# Design review: a minibinder against a Rhodobacterales DUF6314 protein

The surface covered on the target, a DUF6314 domain-containing protein from Rhodobacterales, consisted of β-strands and their adjoining loops, with aliphatic and aromatic side chains among charged ones. The 89-residue binder met it mainly through its third helix, its first strand and nearby loops.

Target sequence: MPELSDFAGEWALTREIRHADGSEARFEGAARFVPEGEGLLYLEEGALILPGGQRMRAERRYLWRTEGGRIAVFFEDGRPFHSFAPDAPEAAHWCDPDDYRVTYEFAHWPDWRAEWRVRGPRKDYVMISDYRPA

Starting binder sequence: MKITFEELMKMLEEKAEEVAKTDPERAEKIREARRELIDAQEGRKSGERPTSIGAANEIVLDIAAKEVVPENMELAQNDDGSITVVEKQ

Predicted complex (target, then binder):
Amino acid sequence: MPELSDFAGEWALTREIRHADGSEARFEGAARFVPEGEGLLYLEEGALILPGGQRMRAERRYLWRTEGGRIAVFFEDGRPFHSFAPDAPEAAHWCDPDDYRVTYEFAHWPDWRAEWRVRGPRKDYVMISDYRPA
Amino acid sequence: MKITFEELMKMLEEKAEEVAKTDPERAEKIREARRELIDAQEGRKSGERPTSIGAANEIVLDIAAKEVVPENMELAQNDDGSITVVEKQ
Repeated sequence: MPELSDFAGEWALTREIRHADGSEARFEGAARFVPEGEGLLYLEEGALILPGGQRMRAERRYLWRTEGGRIAVFFEDGRPFHSFAPDAPEAAHWCDPDDYRVTYEFAHWPDWRAEWRVRGPRKDYVMISDYRPA
Repeated sequence: MKITFEELMKMLEEKAEEVAKTDPERAEKIREARRELIDAQEGRKSGERPTSIGAANEIVLDIAAKEVVPENMELAQNDDGSITVVEKQ
């Protein structure tokens, strides 16, 4: 099971997003975890291929820290997002009116996966992010 | 050249008004896309950001891109979550 320090470095990132109505989007890019303070700054960047074929550049940032035996993830401004134990790596985040749930998979480390399931009045999708060492 | 989020929202509003004259169903899709993008920005103002560009955002961004983004430009989501339109590289 990984510890926070095991995430440090560069990752190739691919992402597949599947909506309940059958439409799909894809993302291709990279993620980096770089030291910042007592944890890691998560940065991802790449291109999102939208359902109709349009492309969009995209960037995302989070802060990852160890809190006890858990990994805690924060939005870049420091507000809590979610946390998980590496041996039971699932979490939820309520962003009214949407419910975000994540399951991480570390069994094939150093390849790893995050699966997000998102439900709300206007959202119903699964997003699978696949990470591989760069 | 860069089109700001506020400019993009104005372009979508004007497009929906124009389209409504002949295709009200398409106009409503444009209006829904605009509403969803504004709601996402209001979430940032309330101190909460989406965990990703969610599927609803991607669908509505695709609509916005098809309806109002010039062919030589593309959408960009910046590190602060904001949406702009920039020249293709």

All structures and outcomes here were computed, and binding was never measured. Each round applied one or two replacements to the parent sequence, meaning the best design up to that point, and was judged against it.

## The third helix and the binder's loops

Round 1 put glycine in place of Ala56 in the binder's third helix, and the variant was predicted to bind far worse. Alanine had rested against target Lys123, whereas the glycine variant could not be placed reliably. Losing the methyl group probably cost both packing and helix stability.

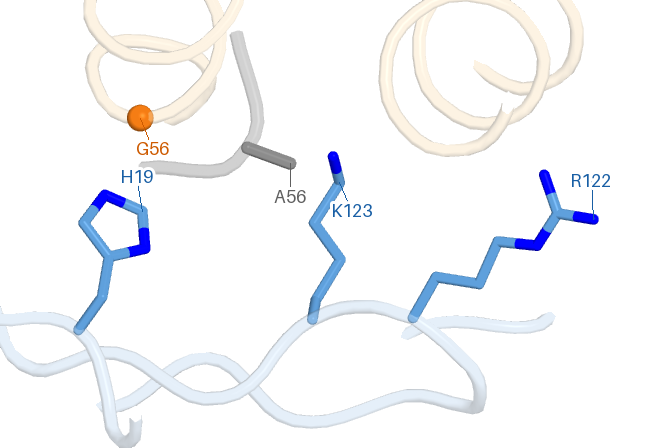
Glycine (orange) in place of binder Ala56 (gray), with target His19, Arg122 and Lys123 in blue. The close-ups each come from a single predicted structure, whose polar contacts are dashed; only those that persist from model to model count as bonds in the text.

Round 2 combined aspartate in place of Ile59, in the same helix, with leucine in place of Gln77, in the first strand. The pair underperformed severely in silico, leaving no dependable complex. Ile59 had only grazed target Asp21, Ser23 and Pro51, while Gln77 had paired its backbone with target Arg57 and Glu59, touched Met56 and hydrogen-bonded to Arg60. Repulsion from Asp21 or loss of the Arg60 bond could have contributed, but the replacements were not separated.

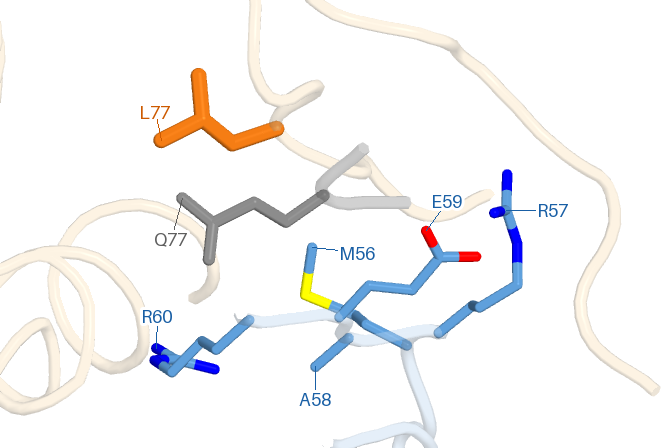
Leucine in place of binder Gln77, beside target Met56 through Arg60.

In round 3, two binder loops received proline in place of Arg49 and arginine in place of Asp79, and the modelled interaction got stronger. Arg49 had leaned on target Phe75; proline lay against His93 and Tyr100, aromatic partners suited to its nonpolar ring. Arg79 retained the aspartate's contacts with target Glu59 and Arg61 and added a salt bridge to Glu76, despite the nearby positive charge of Arg61. Either replacement may have supplied the gain, and both entered the parent sequence.

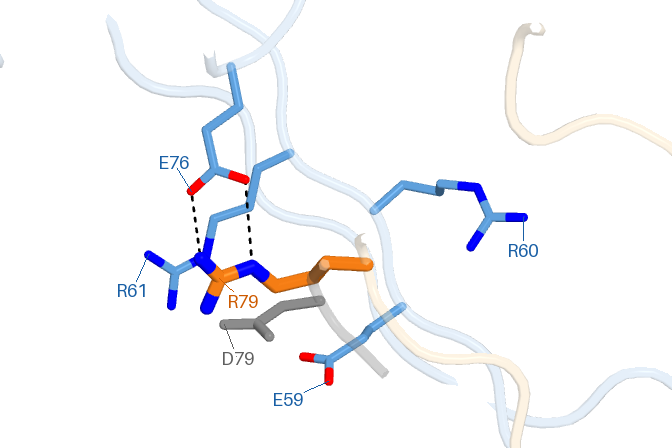
Arginine in place of binder Asp79, with target Glu59, Arg60, Arg61 and Glu76.

## The target's Pro51 turn and the paired strands

Round 4, with isoleucine in place of Asp62 in the third helix, was computed to be unfavorable. The aspartate had hydrogen-bonded to the backbone of target Gly52 and Gln54. Isoleucine touched target Leu50 and Pro51, but its side chain cannot accept hydrogen bonds, a likely reason for the decline. Among other shifts, binder Glu74 lost its salt bridge to target Arg57. Asp62 stayed.

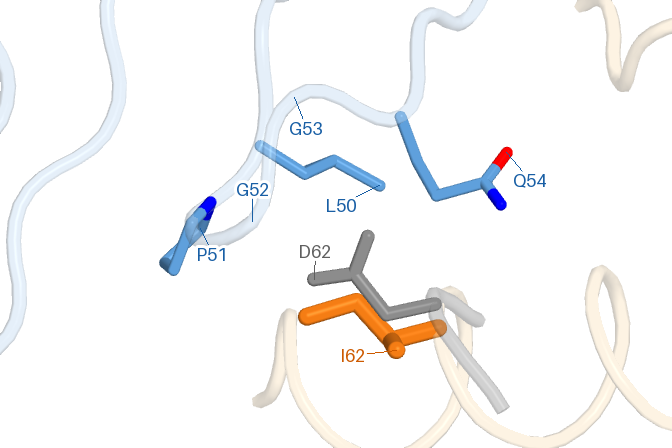
Isoleucine in place of binder Asp62, against target Leu50 through Gln54.

Round 5 introduced lysine in place of Arg79 and, in the second strand, leucine in place of Val86. Predicted binding was much worse, and the binder's position became uncertain. Lysine preserves the charge but may not have reproduced arginine's bridge to target Glu76. Val86 had only brushed target Arg57, so leucine might instead have disturbed the binder's own packing. Neither was kept.

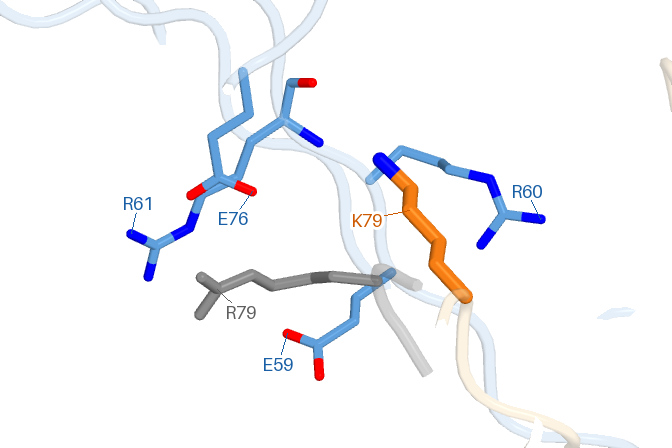
Lysine in place of binder Arg79, overlaid on the parent's pose near target Glu59, Arg61 and Glu76.

Asparagine in place of loop residue Ser46, together with methionine in place of Gln77, left the modelled interaction about the same in round 6. Serine had no steady partner, and asparagine scarcely reached target Arg79. Methionine gave up the hydrogen bond to target Arg60 but lay against Met56 and Ala58, with backbone pairing to Arg57 and Glu59. The Arg60 bond thus appeared dispensable here. The parent sequence was retained.

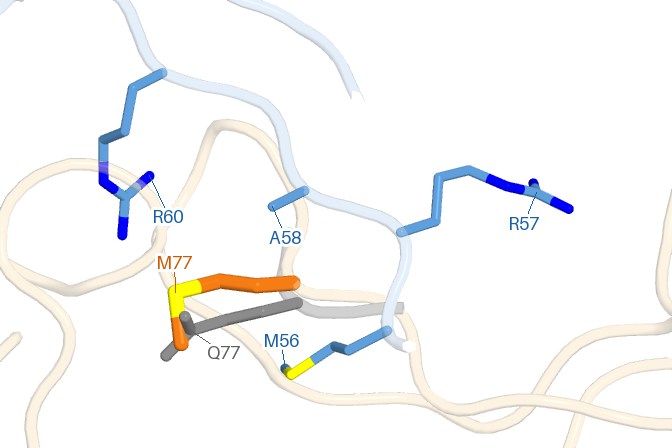
Methionine in place of binder Gln77, with target Met56, Arg57, Ala58 and Arg60.

## The ends of the helix and the preceding loop

With glutamate in place of Ser52, early in the third helix, round 7 underperformed by a wide margin in silico. Serine had sat against target Tyr125, and no credible arrangement emerged for the variant. A longer, charged side chain was probably hard to accommodate against this aromatic surface.

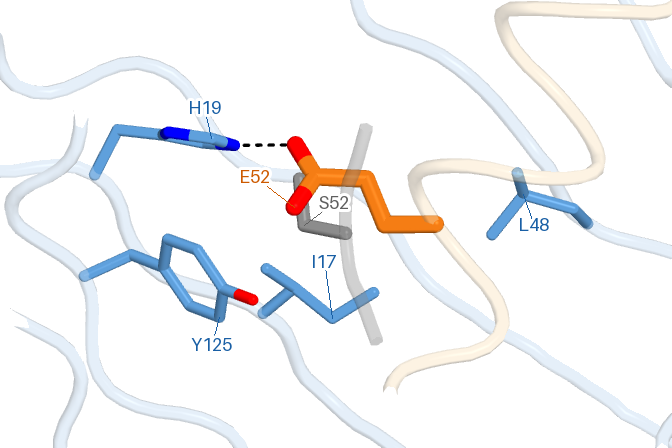
Glutamate in place of binder Ser52, near target Ile17, His19, Leu48 and Tyr125.

Round 8 tested threonine in place of Lys66, toward the helix's other end, and was computed to be roughly neutral. Lysine's contact with target Gln54 dwindled to a light touch, and binder Asp62 lost its hydrogen bond to that residue's backbone. Neither interaction seemed decisive, and the parent sequence kept lysine.

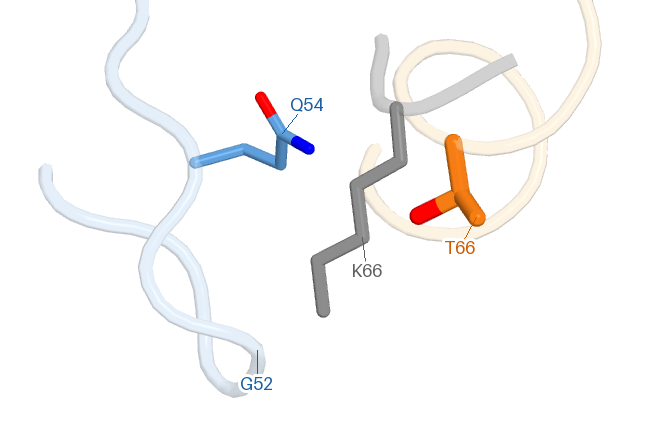
Threonine in place of binder Lys66, with target Gly52 and Gln54.

In round 9, methionine in place of Lys45, in the loop before the helix, made little difference to predicted binding. Neither side chain engaged the target consistently, which fitted the result, although binder Gln89 lost contact with target Arg57. The replacement was not carried forward.

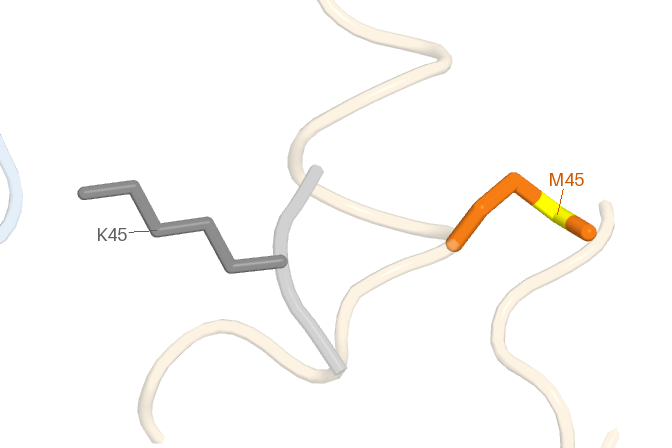
Methionine in place of binder Lys45, with the old binder overlaid on the new pose and no target residue close enough to draw.

## The target's edge from Leu50 to Arg61

Round 10 put tyrosine in place of Asp62, and the modelled interaction got weaker. The ring met target Pro51, but the hydrogen bonds to the Gly52 and Gln54 backbone disappeared, and binder Glu58 and Lys66 lost contacts along the same turn. As with isoleucine, nonpolar packing seemed a poor substitute for a short hydrogen-bond acceptor, and Asp62 remained.

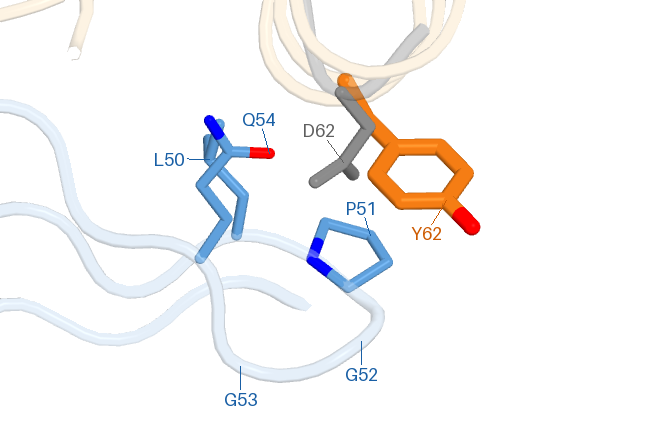
Tyrosine in place of binder Asp62, beside target Leu50 through Gln54.

Threonine in place of Glu74, in the first strand, was computed to be highly unfavorable in round 11. Glutamate had formed a salt bridge with target Arg57, which short, neutral threonine cannot do, and the variant gave no trustworthy complex. Charge pairing probably mattered, though it may not explain the whole drop, since round 4 lost that bridge at less cost.

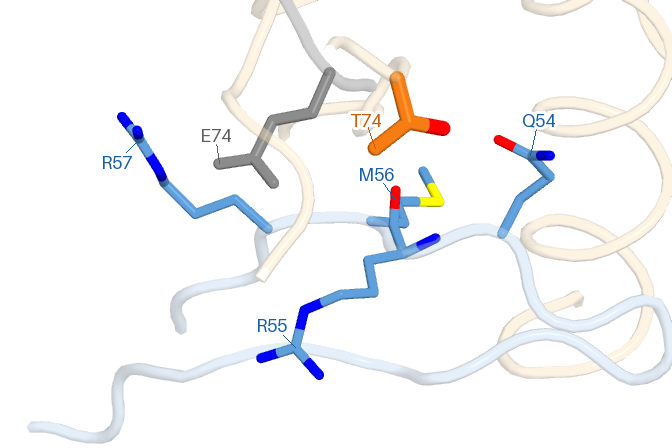
Threonine in place of binder Glu74, overlaid on the parent's pose beside target Gln54 through Arg57.

Round 12 paired glutamine in place of Leu75 with tyrosine in place of Arg79, and was predicted to bind far worse. Leu75, in the first strand, had covered target Met56 while pairing its backbone with Arg57. Glutamine would make that patch more polar, and tyrosine would forfeit the salt bridge to target Glu76. With no reliable structure and no single replacements to compare, the loss could not be apportioned.

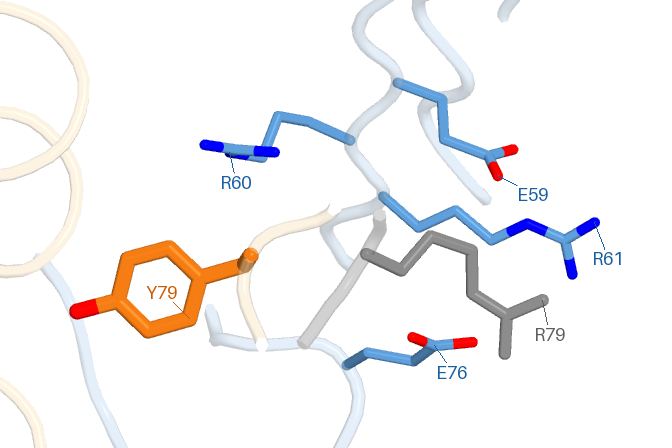
Tyrosine in place of binder Arg79, overlaid on the parent's pose near target Glu59, Arg61 and Glu76.

## Target Met56 and the surface beneath the helix

Round 13, with alanine in place of Gly54 in the third helix, outperformed the parent sequence in silico. Glycine had made no lasting contact, whereas the methyl group reached target Met56. Binder Thr51 also gained contact with target Arg60, and binder Ser52 hydrogen-bonded to target Tyr100. Closer hydrophobic packing and a steadier helix were both plausible causes. Ala54 was carried forward.

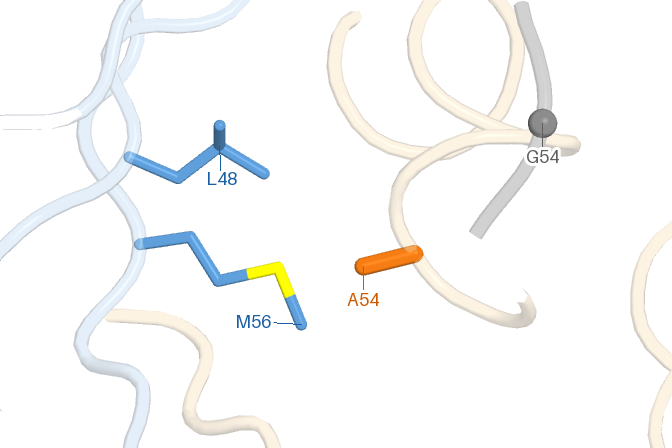
Alanine in place of binder Gly54, with the old binder overlaid on the new pose near target Leu48 and Met56.

Phenylalanine in place of Ile83, in the second strand, made the modelled interaction much weaker in round 14. Isoleucine had also touched target Met56, and the variant had no well-defined placement. The larger, rigid ring may have overcrowded the binder side chains gathered around that methionine.

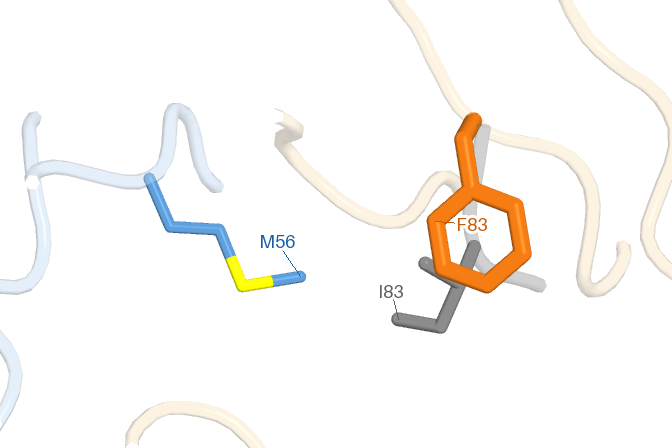
Phenylalanine in place of binder Ile83, overlaid on the parent's pose beside target Met56.

Round 15 brought tyrosine in place of Pro49 and histidine in place of Asp62, a combination computed to be strongly unfavorable. Proline had nestled among target Phe81, His93 and Tyr100, and aspartate had bonded to the backbone at the target's turn. The new contacts could not be established. Other replacements of Asp62 made histidine suspect, but a bulky tyrosine could also have disrupted the loop. Both were dropped.

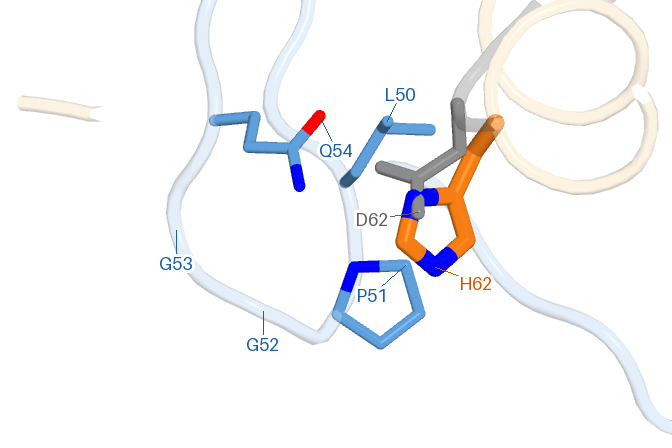
Histidine in place of binder Asp62, with target Leu50 through Gln54.

In round 16, isoleucine in place of Glu58 in the third helix gave a design predicted to bind better. Glutamate had hydrogen-bonded to target His19 while lying among nonpolar Ile17, Ala25, Leu50 and Pro51. Isoleucine gave up that bond and the Ile17 contact, and fitted against target His19, Ser23, Glu24, Ala25, Leu50 and Pro51. Binder Pro50 and Asp62 also gained contacts with target Phe75 and Pro51, respectively. A hydrocarbon side chain probably avoided the cost of partly burying a charge, and Ile58 was kept.

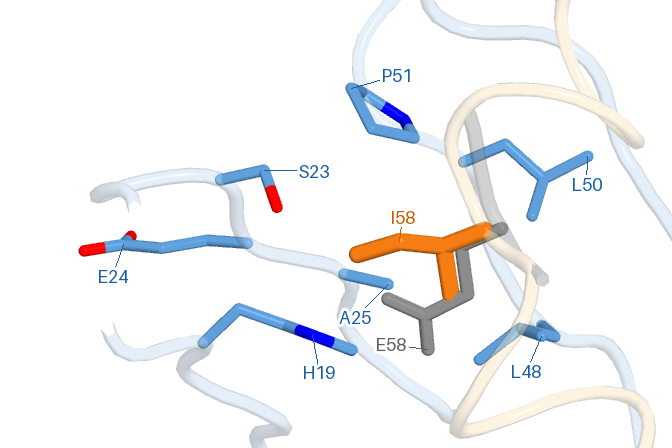
Isoleucine in place of binder Glu58, among target His19, Ser23, Glu24, Ala25, Leu50 and Pro51.

## The interface as a whole

The best design came from round 16 and differed from the start by Pro49, Ala54, Ile58 and Arg79. It was predicted to bind far better than the starting sequence, with a confidently modelled interface.

Final binder sequence: MKITFEELMKMLEEKAEEVAKTDPERAEKIREARRELIDAQEGRKSGEPPTSIAAANIIVLDIAAKEVVPENMELAQNRDGSITVVEKQ

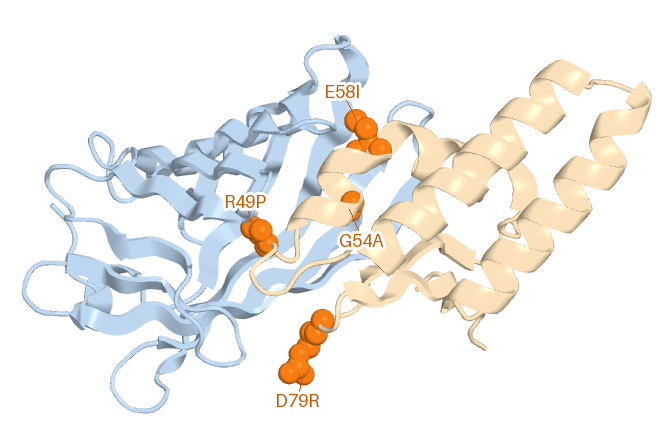
The final complex, with the target pale blue, the binder pale orange and side chains that differ from the start as orange spheres.

The predictions favored a closely fitted hydrophobic center: binder Ala54, Leu61, Leu75 and Ile83 around target Met56, and binder Ile58 over target Ala25 and Leu50. Early in the helix they preferred small residues, with serine over glutamate at 52 and alanine over glycine at 54 and 56.

Around that center, they favored binder Asp62 for hydrogen bonds to the target's turn, and an acidic residue at 74, whose partner in the final model was target Arg55 rather than Arg57. Binder positions 75 and 77 supplied backbone pairing with the target's strand. Binder Pro49 against the aromatic cluster and Arg79 near target Glu76 were supported as a pair. Positions 45 and 66 tolerated the replacements tried, as did 46 and 77 when changed together to asparagine and methionine.

The computed results argued against glycine in the helix's contact face, a long acidic side chain at 52, an aromatic ring at 83, and giving up the carboxylate at either 62 or 74.